# Mutating a minibinder against a 3-hydroxyacyl-ACP dehydratase

The binder covered a patch of short helices, adjoining loops and nearby strand residues on a 3-hydroxyacyl-ACP dehydratase from unclassified Bacteroidota. This surface mixed aliphatic and aromatic side chains with histidines, glycines and a few other polar groups.

Target sequence, possibly one domain of the protein: MLIENLFNIINKQKIAEGEFLINFNCNSKHIIFEGHFSNKPILPGVTMVQFVRESIEMLYNKKIKLISSKTVKFIHIIDPRIEQNLVLELKINYTDNNVYETRAIIKNDTTTFFQMRGNYAEF

Starting binder, 69 residues: MKKIKITEKDKRLFRILIRLLGIEIVEVRVQDNEDGTSVLIFYYETDDGELIVAFEAFFDKNGELYRVI

Predicted starting complex, target first:
């Protein structure tokens, strides 16, 4: 699981029904950064997509899978040595068909790094 | 003429990502772009038999890996 191996959750906050803020950082010493990349660590984009899924699973205590994505945007690279105060903003609309319509943003105080919109279903 | 150069370090990175994601890669496709860059596209298969992109590895004009998303 990416949580605890690559991502460290500092704090979780429910700000409204289906709306969450997750404060986190990355383990800059993670072995993944030896290959991506030894002179400049860069968080692989796929790990952010996976972090969104695992975060929803943690918040709802469910197993889910991505069934469709409308957008996935990698706006700025994340250097795990520099970005120590990241926030995942989650807005989740849970529908009658057991679908989690999700909007996710990863940002700090000044910069948005990642955005996605996607739908998850329980499996 | 561009050639993708998959190093042992790159293979190790891909294995680590696959383990962290908890998936089994069933297919890898190559996309060569007109600007001389290339993309390896890694797919896994759902229980329903659908092929889903797991991640993409981007190679520059010299055939060297510069990003995974």
């Amino acid at each position: 699981m990416l949580i605890e191996n690559l991502f460290n959750i500092i704090n979780k906050q429910k700000i409204a029904e289906g709306e969450f803020l997750i404060n986190f950082n990355c383990n800059s010493k993670h072995i993944i950064f030896e290959g991506h990349f030894s002179n400049k660590p860069i968080l692989p984009g796929v790990t952010m997509v996976q972090f969104v899924r695992e975060s929803i699973e943690m918040l709802y205590n469910k197993k889910i899978k991505l069934i469709s994505s409308k957008t996935v945007k990698f706006i700025h690279i994340i250097d795990p040595r520099i970005e120590q105060n990241l926030v995942l903003e989650l807005k989740i609309n849970y529908t009658d068909n057991n679908v989690y319509e999700t909007r996710a943003i990863i940002k700090n105080d000044t910069t948005t790094f990642f955005q996605m919109r996607g739908n998850y279903a329980e499996f | 003429m561009k050639k993708i150069k998959i190093t042992e370090k790159d293979k190790r990175l891909f294995r680590i990502l696959i383990r962290l994601l908890g998936i089994e890669i069933v297919e890898v496709r190559v996309q060569d772009n007109e600007d001389g860059t290339s993309v390896l596209i890694f797919y896994y298969e759902t229980d329903d038999g659908e092929l889903i992109v797991a991640f993409e590895a981007f190679f520059d004009k010299n055939g060297e890996l510069y990003r995974v998303i």

The binder's first helix lay across target residues 30–36 and reached target Val46 and Gln50, while its last strand ran beside target Pro44 and Gly45. All structures were predicted, and every binding outcome was computed from them rather than measured. Each variant was made by mutating the reference, the best binder up to that point, and was compared with it.

## Leu17 to Tyr, Leu20 to Met, Ala54 to Phe, Tyr66 to Asp

Predicted affinity decreased sharply when Leu17 became Tyr, Leu20 Met, Ala54 Phe and Tyr66 Asp. In the reference, Leu17 rested on target Ile32 and Pro44, and Leu20 on target Leu2 and His30. Ala54 and Tyr66 only grazed target Val46 and Phe37, respectively. The variant could not be placed reliably. The new rings may have crowded the interface, but no single mutation could be blamed.

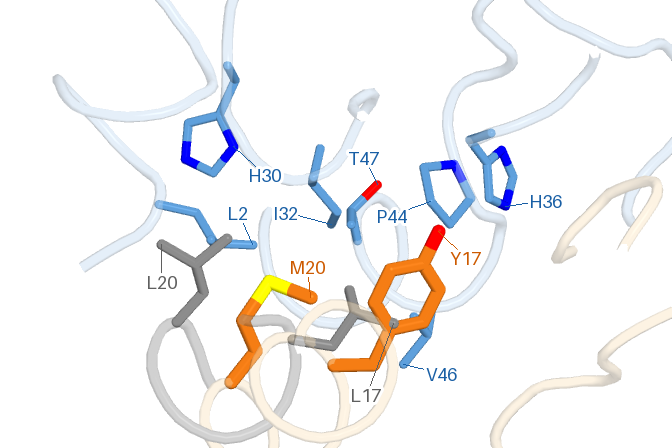
Leu20 to Met and Leu17 to Tyr near target His30, Ile32 and Pro44, with old side chains gray, new ones orange and target residues blue. Throughout, dashed lines are the polar contacts of just the one model drawn; the description keeps to bonds found in a majority of the models.

## Leu21 to Asp

Changing Leu21 to Asp caused a large decrease in predicted affinity. The leucine had nestled against target Val46 and Gln50, whereas the variant had no dependable binding position. Burying a carboxylate beside valine strips it of water with little compensation, a likely cause.

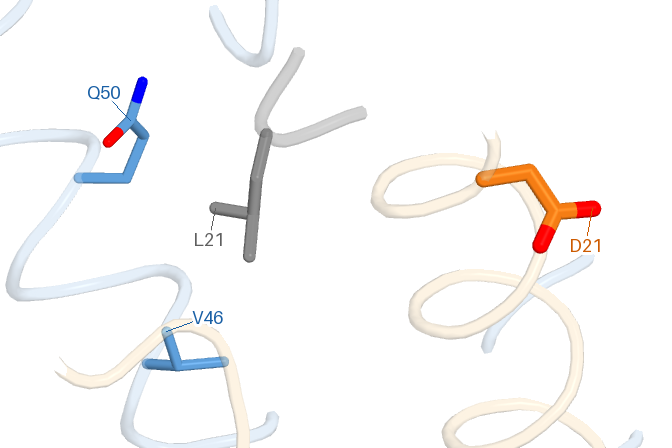
Leu21 to Asp, overlaid on the reference pose, with target Val46 and Gln50.

## Leu13 to Glu, Leu17 to Phe, Phe55 to Leu, Tyr66 to Ile

With Glu replacing Leu13, Phe replacing Leu17, Leu replacing Phe55 and Ile replacing Tyr66, predicted affinity decreased steeply. Leu13 had sat against target Ile32, Gly35 and His36, and strand residue Phe55 against target Val46. No reliable complex emerged. Charge at position 13 was one plausible cause, alongside the reshaped hydrophobic contacts.

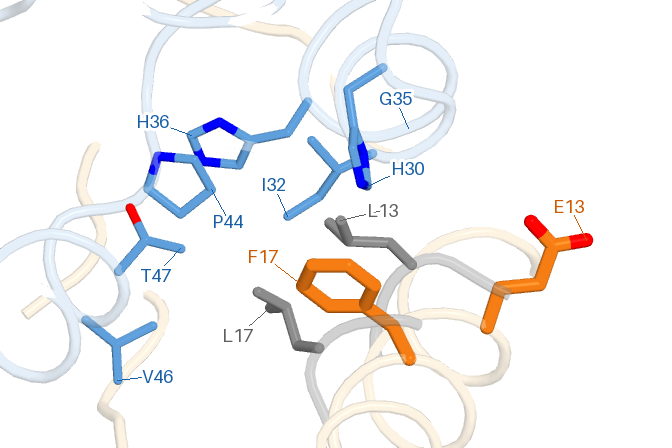
Leu17 to Phe and Leu13 to Glu, overlaid on the reference pose, near target Ile32, Gly35, His36 and Pro44.

## Ile16 to Asn

Mutating Ile16 to Asn increased predicted affinity. In the binder's helix, the isoleucine had pressed against target Ile31 and Ile32, which the asparagine merely brushed. The salt bridge from binder Arg12 to target Glu34 also disappeared. These losses did not explain the gain, but suggested that both interactions were dispensable. This variant became the reference.

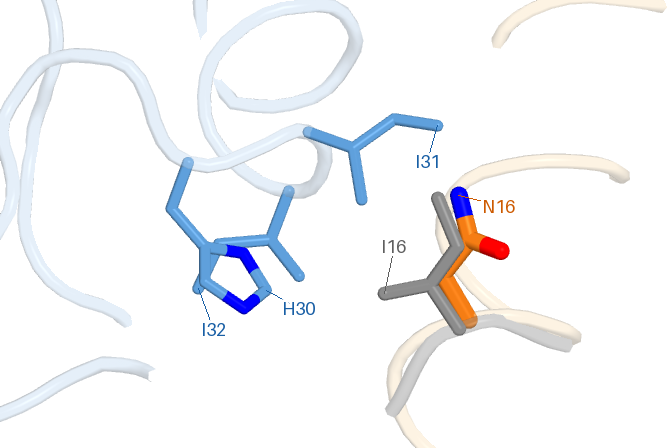
Ile16 to Asn beside target His30, Ile31 and Ile32.

## Leu13 to Ser

The Leu13 to Ser mutation greatly decreased predicted affinity. Serine kept no lasting contact with the target, and the binder adopted a different pose. A small polar side chain apparently could not replace leucine as an anchor on target Ile32, Gly35 and His36.

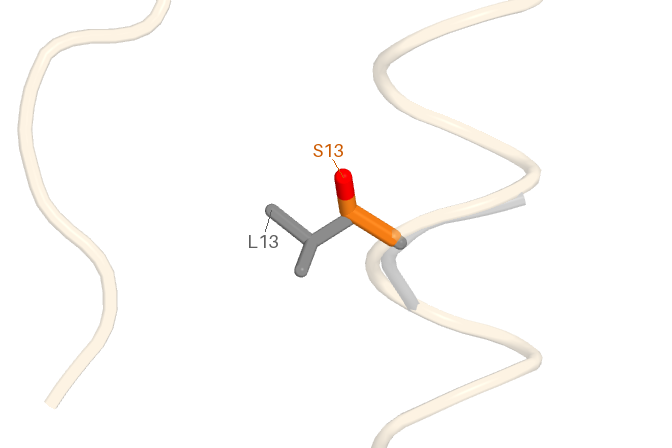
Leu13 to Ser, with the reference binder overlaid on the variant's pose and no target residue close enough to draw.

## Leu13 to Glu, Leu17 to Tyr

A large decrease in predicted affinity followed when Leu13 became Glu and Leu17 became Tyr. Both leucines had met target Ile32 from adjacent helical turns, and the variant's placement was uncertain. A charge and a bulky phenol probably suited that nonpolar surface poorly, though their effects were not separated.

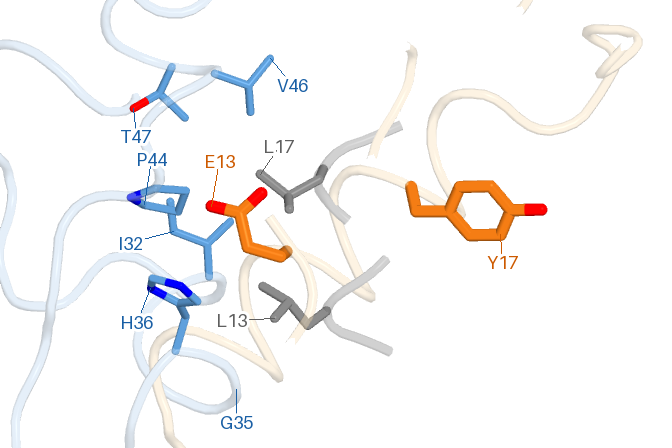
Leu17 to Tyr and Leu13 to Glu, overlaid on the reference pose, near target Ile32, Gly35 and His36.

## Tyr66 to Glu

Replacing Tyr66 with Glu decreased predicted affinity. Both side chains only skimmed target Phe37, so the contacts offered no clear explanation. The tyrosine may have supported the binder's own last strand.

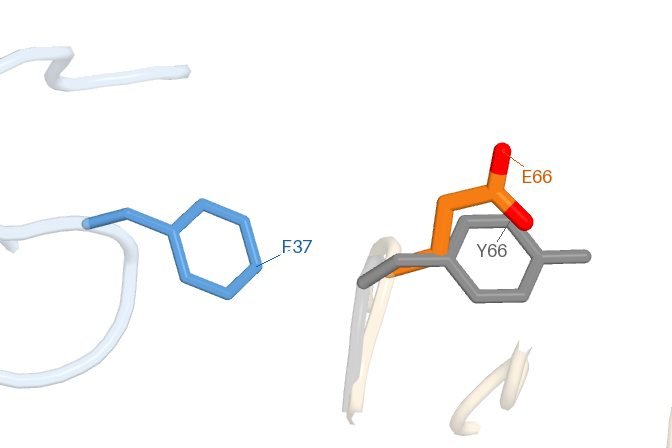
Tyr66 to Glu beside target Phe37.

## Leu21 to Phe, Arg67 to Ala

Predicted affinity decreased markedly with Leu21 changed to Phe and Arg67 to Ala. Leu21 had contacted target Val46 and Gln50, and Arg67 had lain against target Ile42. No trustworthy pose remained. An oversized ring, the loss of arginine's long side chain, or both could have been responsible.

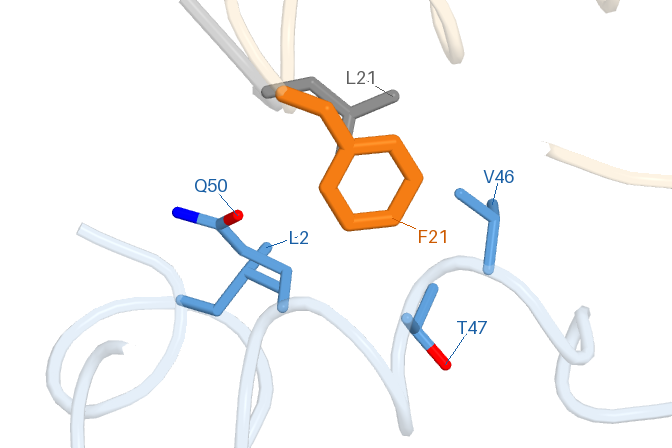
Leu21 to Phe near target Leu2, Val46, Thr47 and Gln50.

## Glu45 to Pro, Val68 to Ile

Changing Glu45 to Pro and Val68 to Ile led to a decrease in predicted affinity. Like valine, Ile68 contacted target His36 and Pro44 and hydrogen-bonded through its backbone to target His36 and Gly45. Binder Asn16, Leu17 and Leu20 even gained packing, on target Ile31, Val46 and Leu6 respectively, so the contacts did not explain the result. Binder position 45 had no persistent target contact, but proline, lacking an amide hydrogen, may have disturbed its strand.

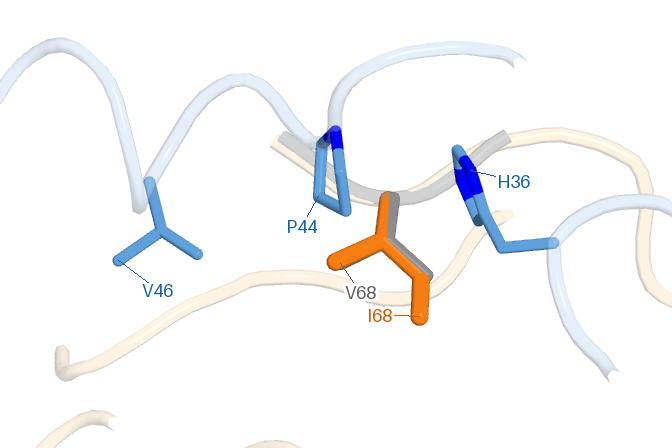
Val68 to Ile near target His36, Pro44 and Val46.

## Leu65 to Glu, Tyr66 to Lys

When Leu65 became Glu and Tyr66 became Lys, predicted affinity decreased severely. Loop residue Leu65 had leaned on target Phe37, with Tyr66 at the fringe of that contact. The variant lacked a reliable pose, perhaps because two charged groups made poor partners for the exposed ring.

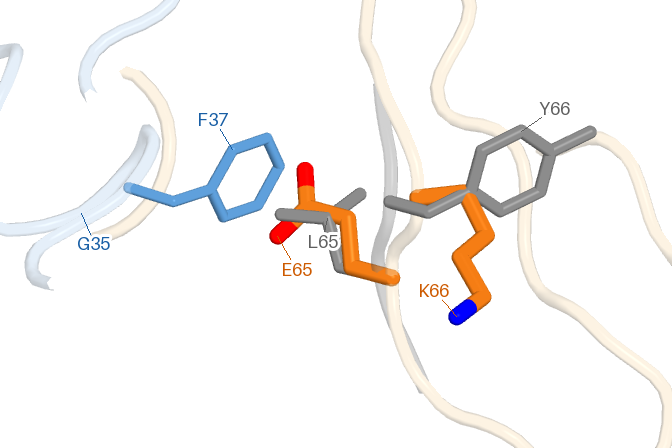
Leu65 to Glu and Tyr66 to Lys, overlaid on the reference pose, with target Gly35 and Phe37.

## Val39 to Thr, Ile69 to Asn

Together, Val39 to Thr and Ile69 to Asn increased predicted affinity. At the binder's C-terminus, Asn69 retained isoleucine's packing on target Gly45 and Phe74 and added a hydrogen bond to the Gly45 backbone. Glycine leaves its backbone accessible to a small amide, making this a plausible source of the gain. Position 39 made no sustained target contact with either side chain, but could have contributed indirectly. Both mutations entered the reference.

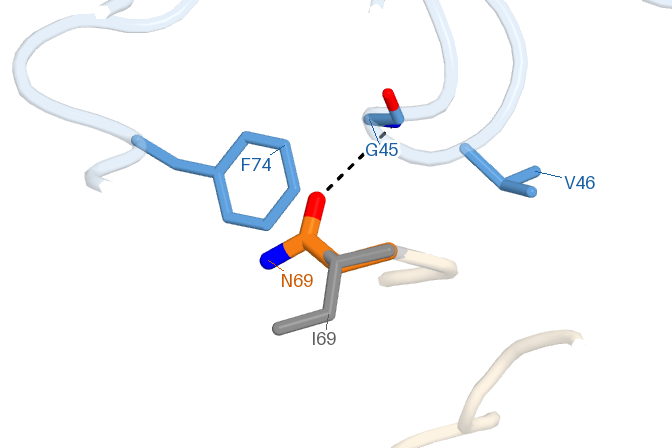
Ile69 to Asn near target Gly45, Val46 and Phe74.

## Lys2 to Ser, Tyr44 to Lys, Thr46 to Asn, Glu50 to Lys

Predicted affinity increased when Lys2 became Ser, Tyr44 Lys, Thr46 Asn and Glu50 Lys. None of these loop and strand positions touched the target consistently before or after, so direct contacts did not account for the gain. Altered charge or folding might have mattered. All four mutations were carried forward.

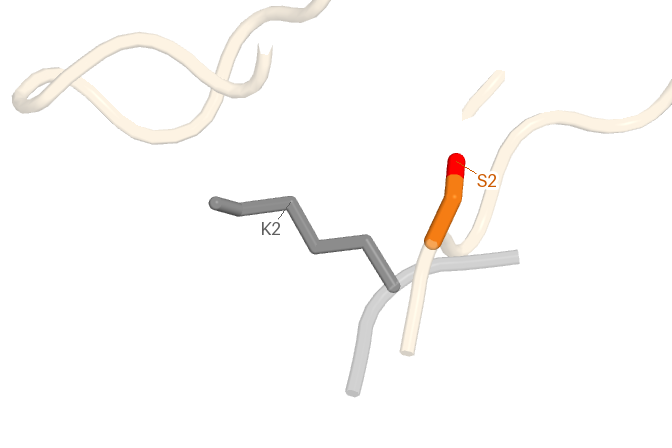
Lys2 to Ser, with no target residue close enough to draw.

## Leu13 to His, Leu20 to Tyr

Combining Leu13 to His with Leu20 to Tyr strongly decreased predicted affinity. His13 hydrogen-bonded to the backbone of target Ile32 and met target Phe37, but lacked leucine's original packing. Tyr20 extended the contact with target His30 to target Leu6, Ile32 and Thr47, while binder Leu17 lost Ile32. The new contacts apparently did not make up for the lost leucine packing.

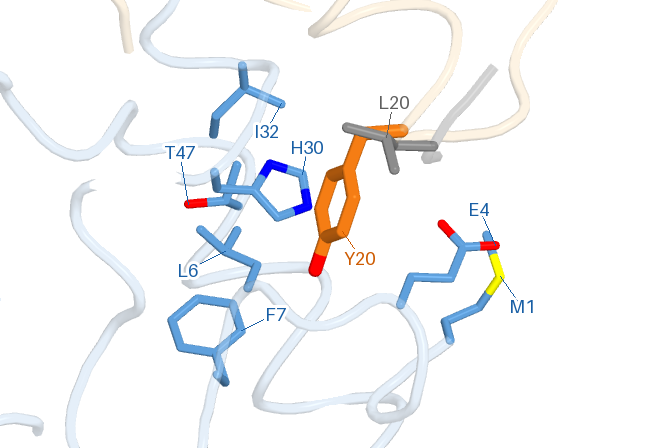
Leu20 to Tyr near target Leu6, His30, Ile32 and Thr47.

## Leu13 to Asn

Substituting Asn for Leu13 produced a steep decrease in predicted affinity. Asparagine traded leucine's packing for a hydrogen bond to the backbone of target Ile32. Binder Leu20 gained target Ile32, and binder Arg67 bonded to the backbone of target Phe74. However, binder Leu17 left Ile32, and binder Val68 lost both its packing and its hydrogen bond with target His36. Leu13 thus seemed to hold distant parts of the interface in register.

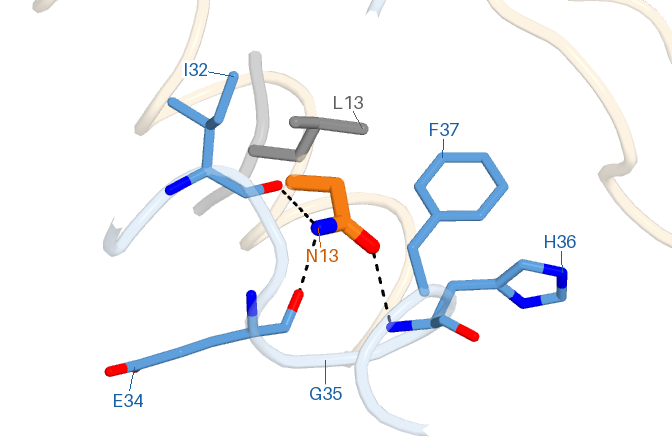
Leu13 to Asn near target Ile32, Gly35, His36 and Phe37.

## Asn69 to Phe

Mutation of Asn69 to Phe decreased predicted affinity by a wide margin. The ring still met target Phe74, but the packing and hydrogen bond at target Gly45 were gone. This supported the inference that a compact amide suited the site.

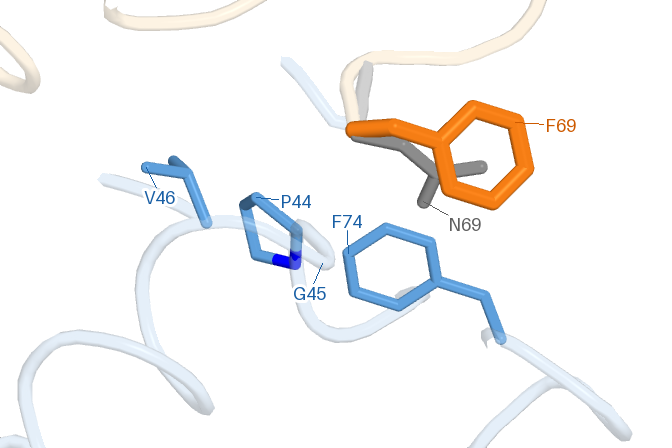
Asn69 to Phe near target Pro44, Gly45 and Phe74.

## Leu17 to Met, Leu21 to Glu, Val68 to Ile, Asn69 to Leu

With Leu17 changed to Met, Leu21 to Glu, Val68 to Ile and Asn69 to Leu, predicted affinity decreased drastically. All four positions had contacted the target, and the variant could not be positioned with confidence. Glu21 echoed the earlier charge beside target Val46, and Leu69 had no side-chain amide to offer target Gly45. Individual effects remained unresolved.

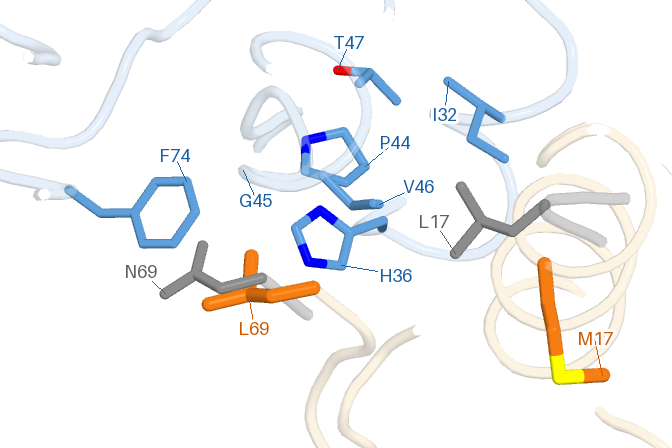
Asn69 to Leu and Leu17 to Met, overlaid on the reference pose, near target Ile32, Gly45, Val46 and Phe74.

## Lys9 to Gly

Predicted affinity decreased greatly on changing Lys9 to Gly. The lysine had lain over target Gly35, whereas glycine scarcely reached target Gly35 and His36. Binder Leu13 lost target Gly35, and binder Val68 lost its packing and hydrogen bond with target His36. Binder Leu20 and Arg67 gained target Ile32 and Ile77, respectively. Glycine probably removed useful packing and may also have loosened the helix.

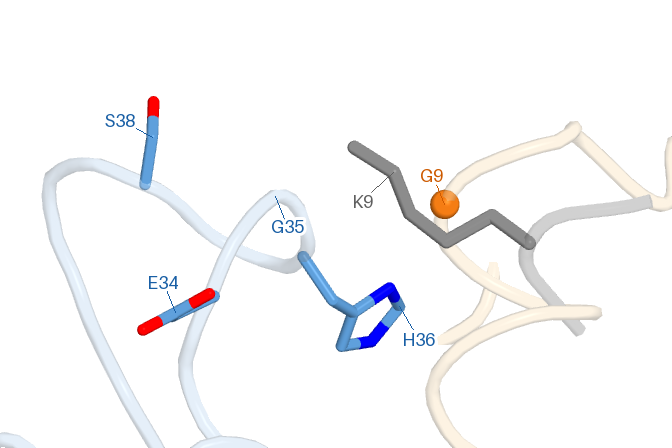
Lys9 to Gly near target Glu34, Gly35, His36 and Ser38.

## Leu65 to Lys

Exchanging Leu65 for Lys brought a large decrease in predicted affinity. Lysine hydrogen-bonded to the backbone of target Gly35 but gave up the packing on target Phe37. As with the earlier Glu65 variant, the result suggested a preference for a nonpolar partner at that ring.

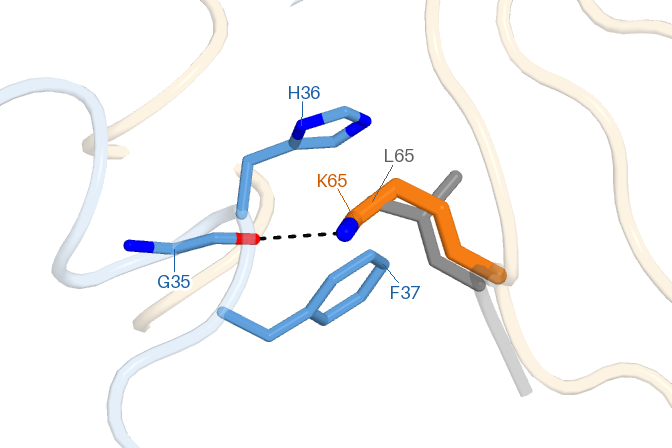
Leu65 to Lys near target Gly35, His36 and Phe37.

## The final design and what the target favors

The best design carried Ser2, Asn16, Thr39, Lys44, Asn46, Lys50 and Asn69. Its interface was modelled confidently, and its predicted affinity was far above that of the starting binder.

Final sequence: MSKIKITEKDKRLFRNLIRLLGIEIVEVRVQDNEDGTSTLIFYKENDDGKLIVAFEAFFDKNGELYRVN

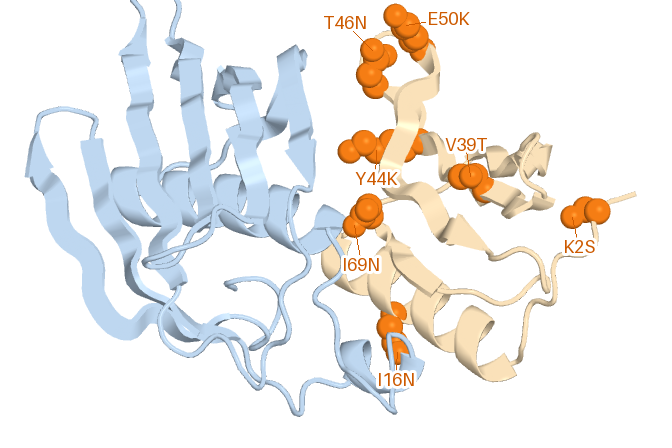
The final complex, with the target pale blue, the binder pale orange and side chains that differ from the start as orange spheres.

The predictions favored leucines at binder position 13, against target Ile32, Gly35 and His36; at 21, against target Val46 and Gln50; and at 65, against target Phe37. They also favored Lys9 over glycine beside target Gly35, and Tyr66 over glutamate. Binder Leu17, Leu20, Phe55 and Arg67 supplied further packing, although none was mutated alone.

On the binder's last strand, the preferred arrangement kept the backbone hydrogen bonds from Val68 to target His36 and Gly45, with a small amide at 69 also bonding to Gly45. Position 16 did not need a hydrophobic side chain. Binder Asp47 formed a salt bridge with target Lys65 in the final model, but its value was untested.

The predictions argued against polar or charged residues at binder positions 13, 21 and 65, glycine at 9 and a bulky ring at 69. Where a new hydrogen bond came at the cost of leucine packing, predicted affinity decreased; where one was added with the packing intact, it accompanied an increase.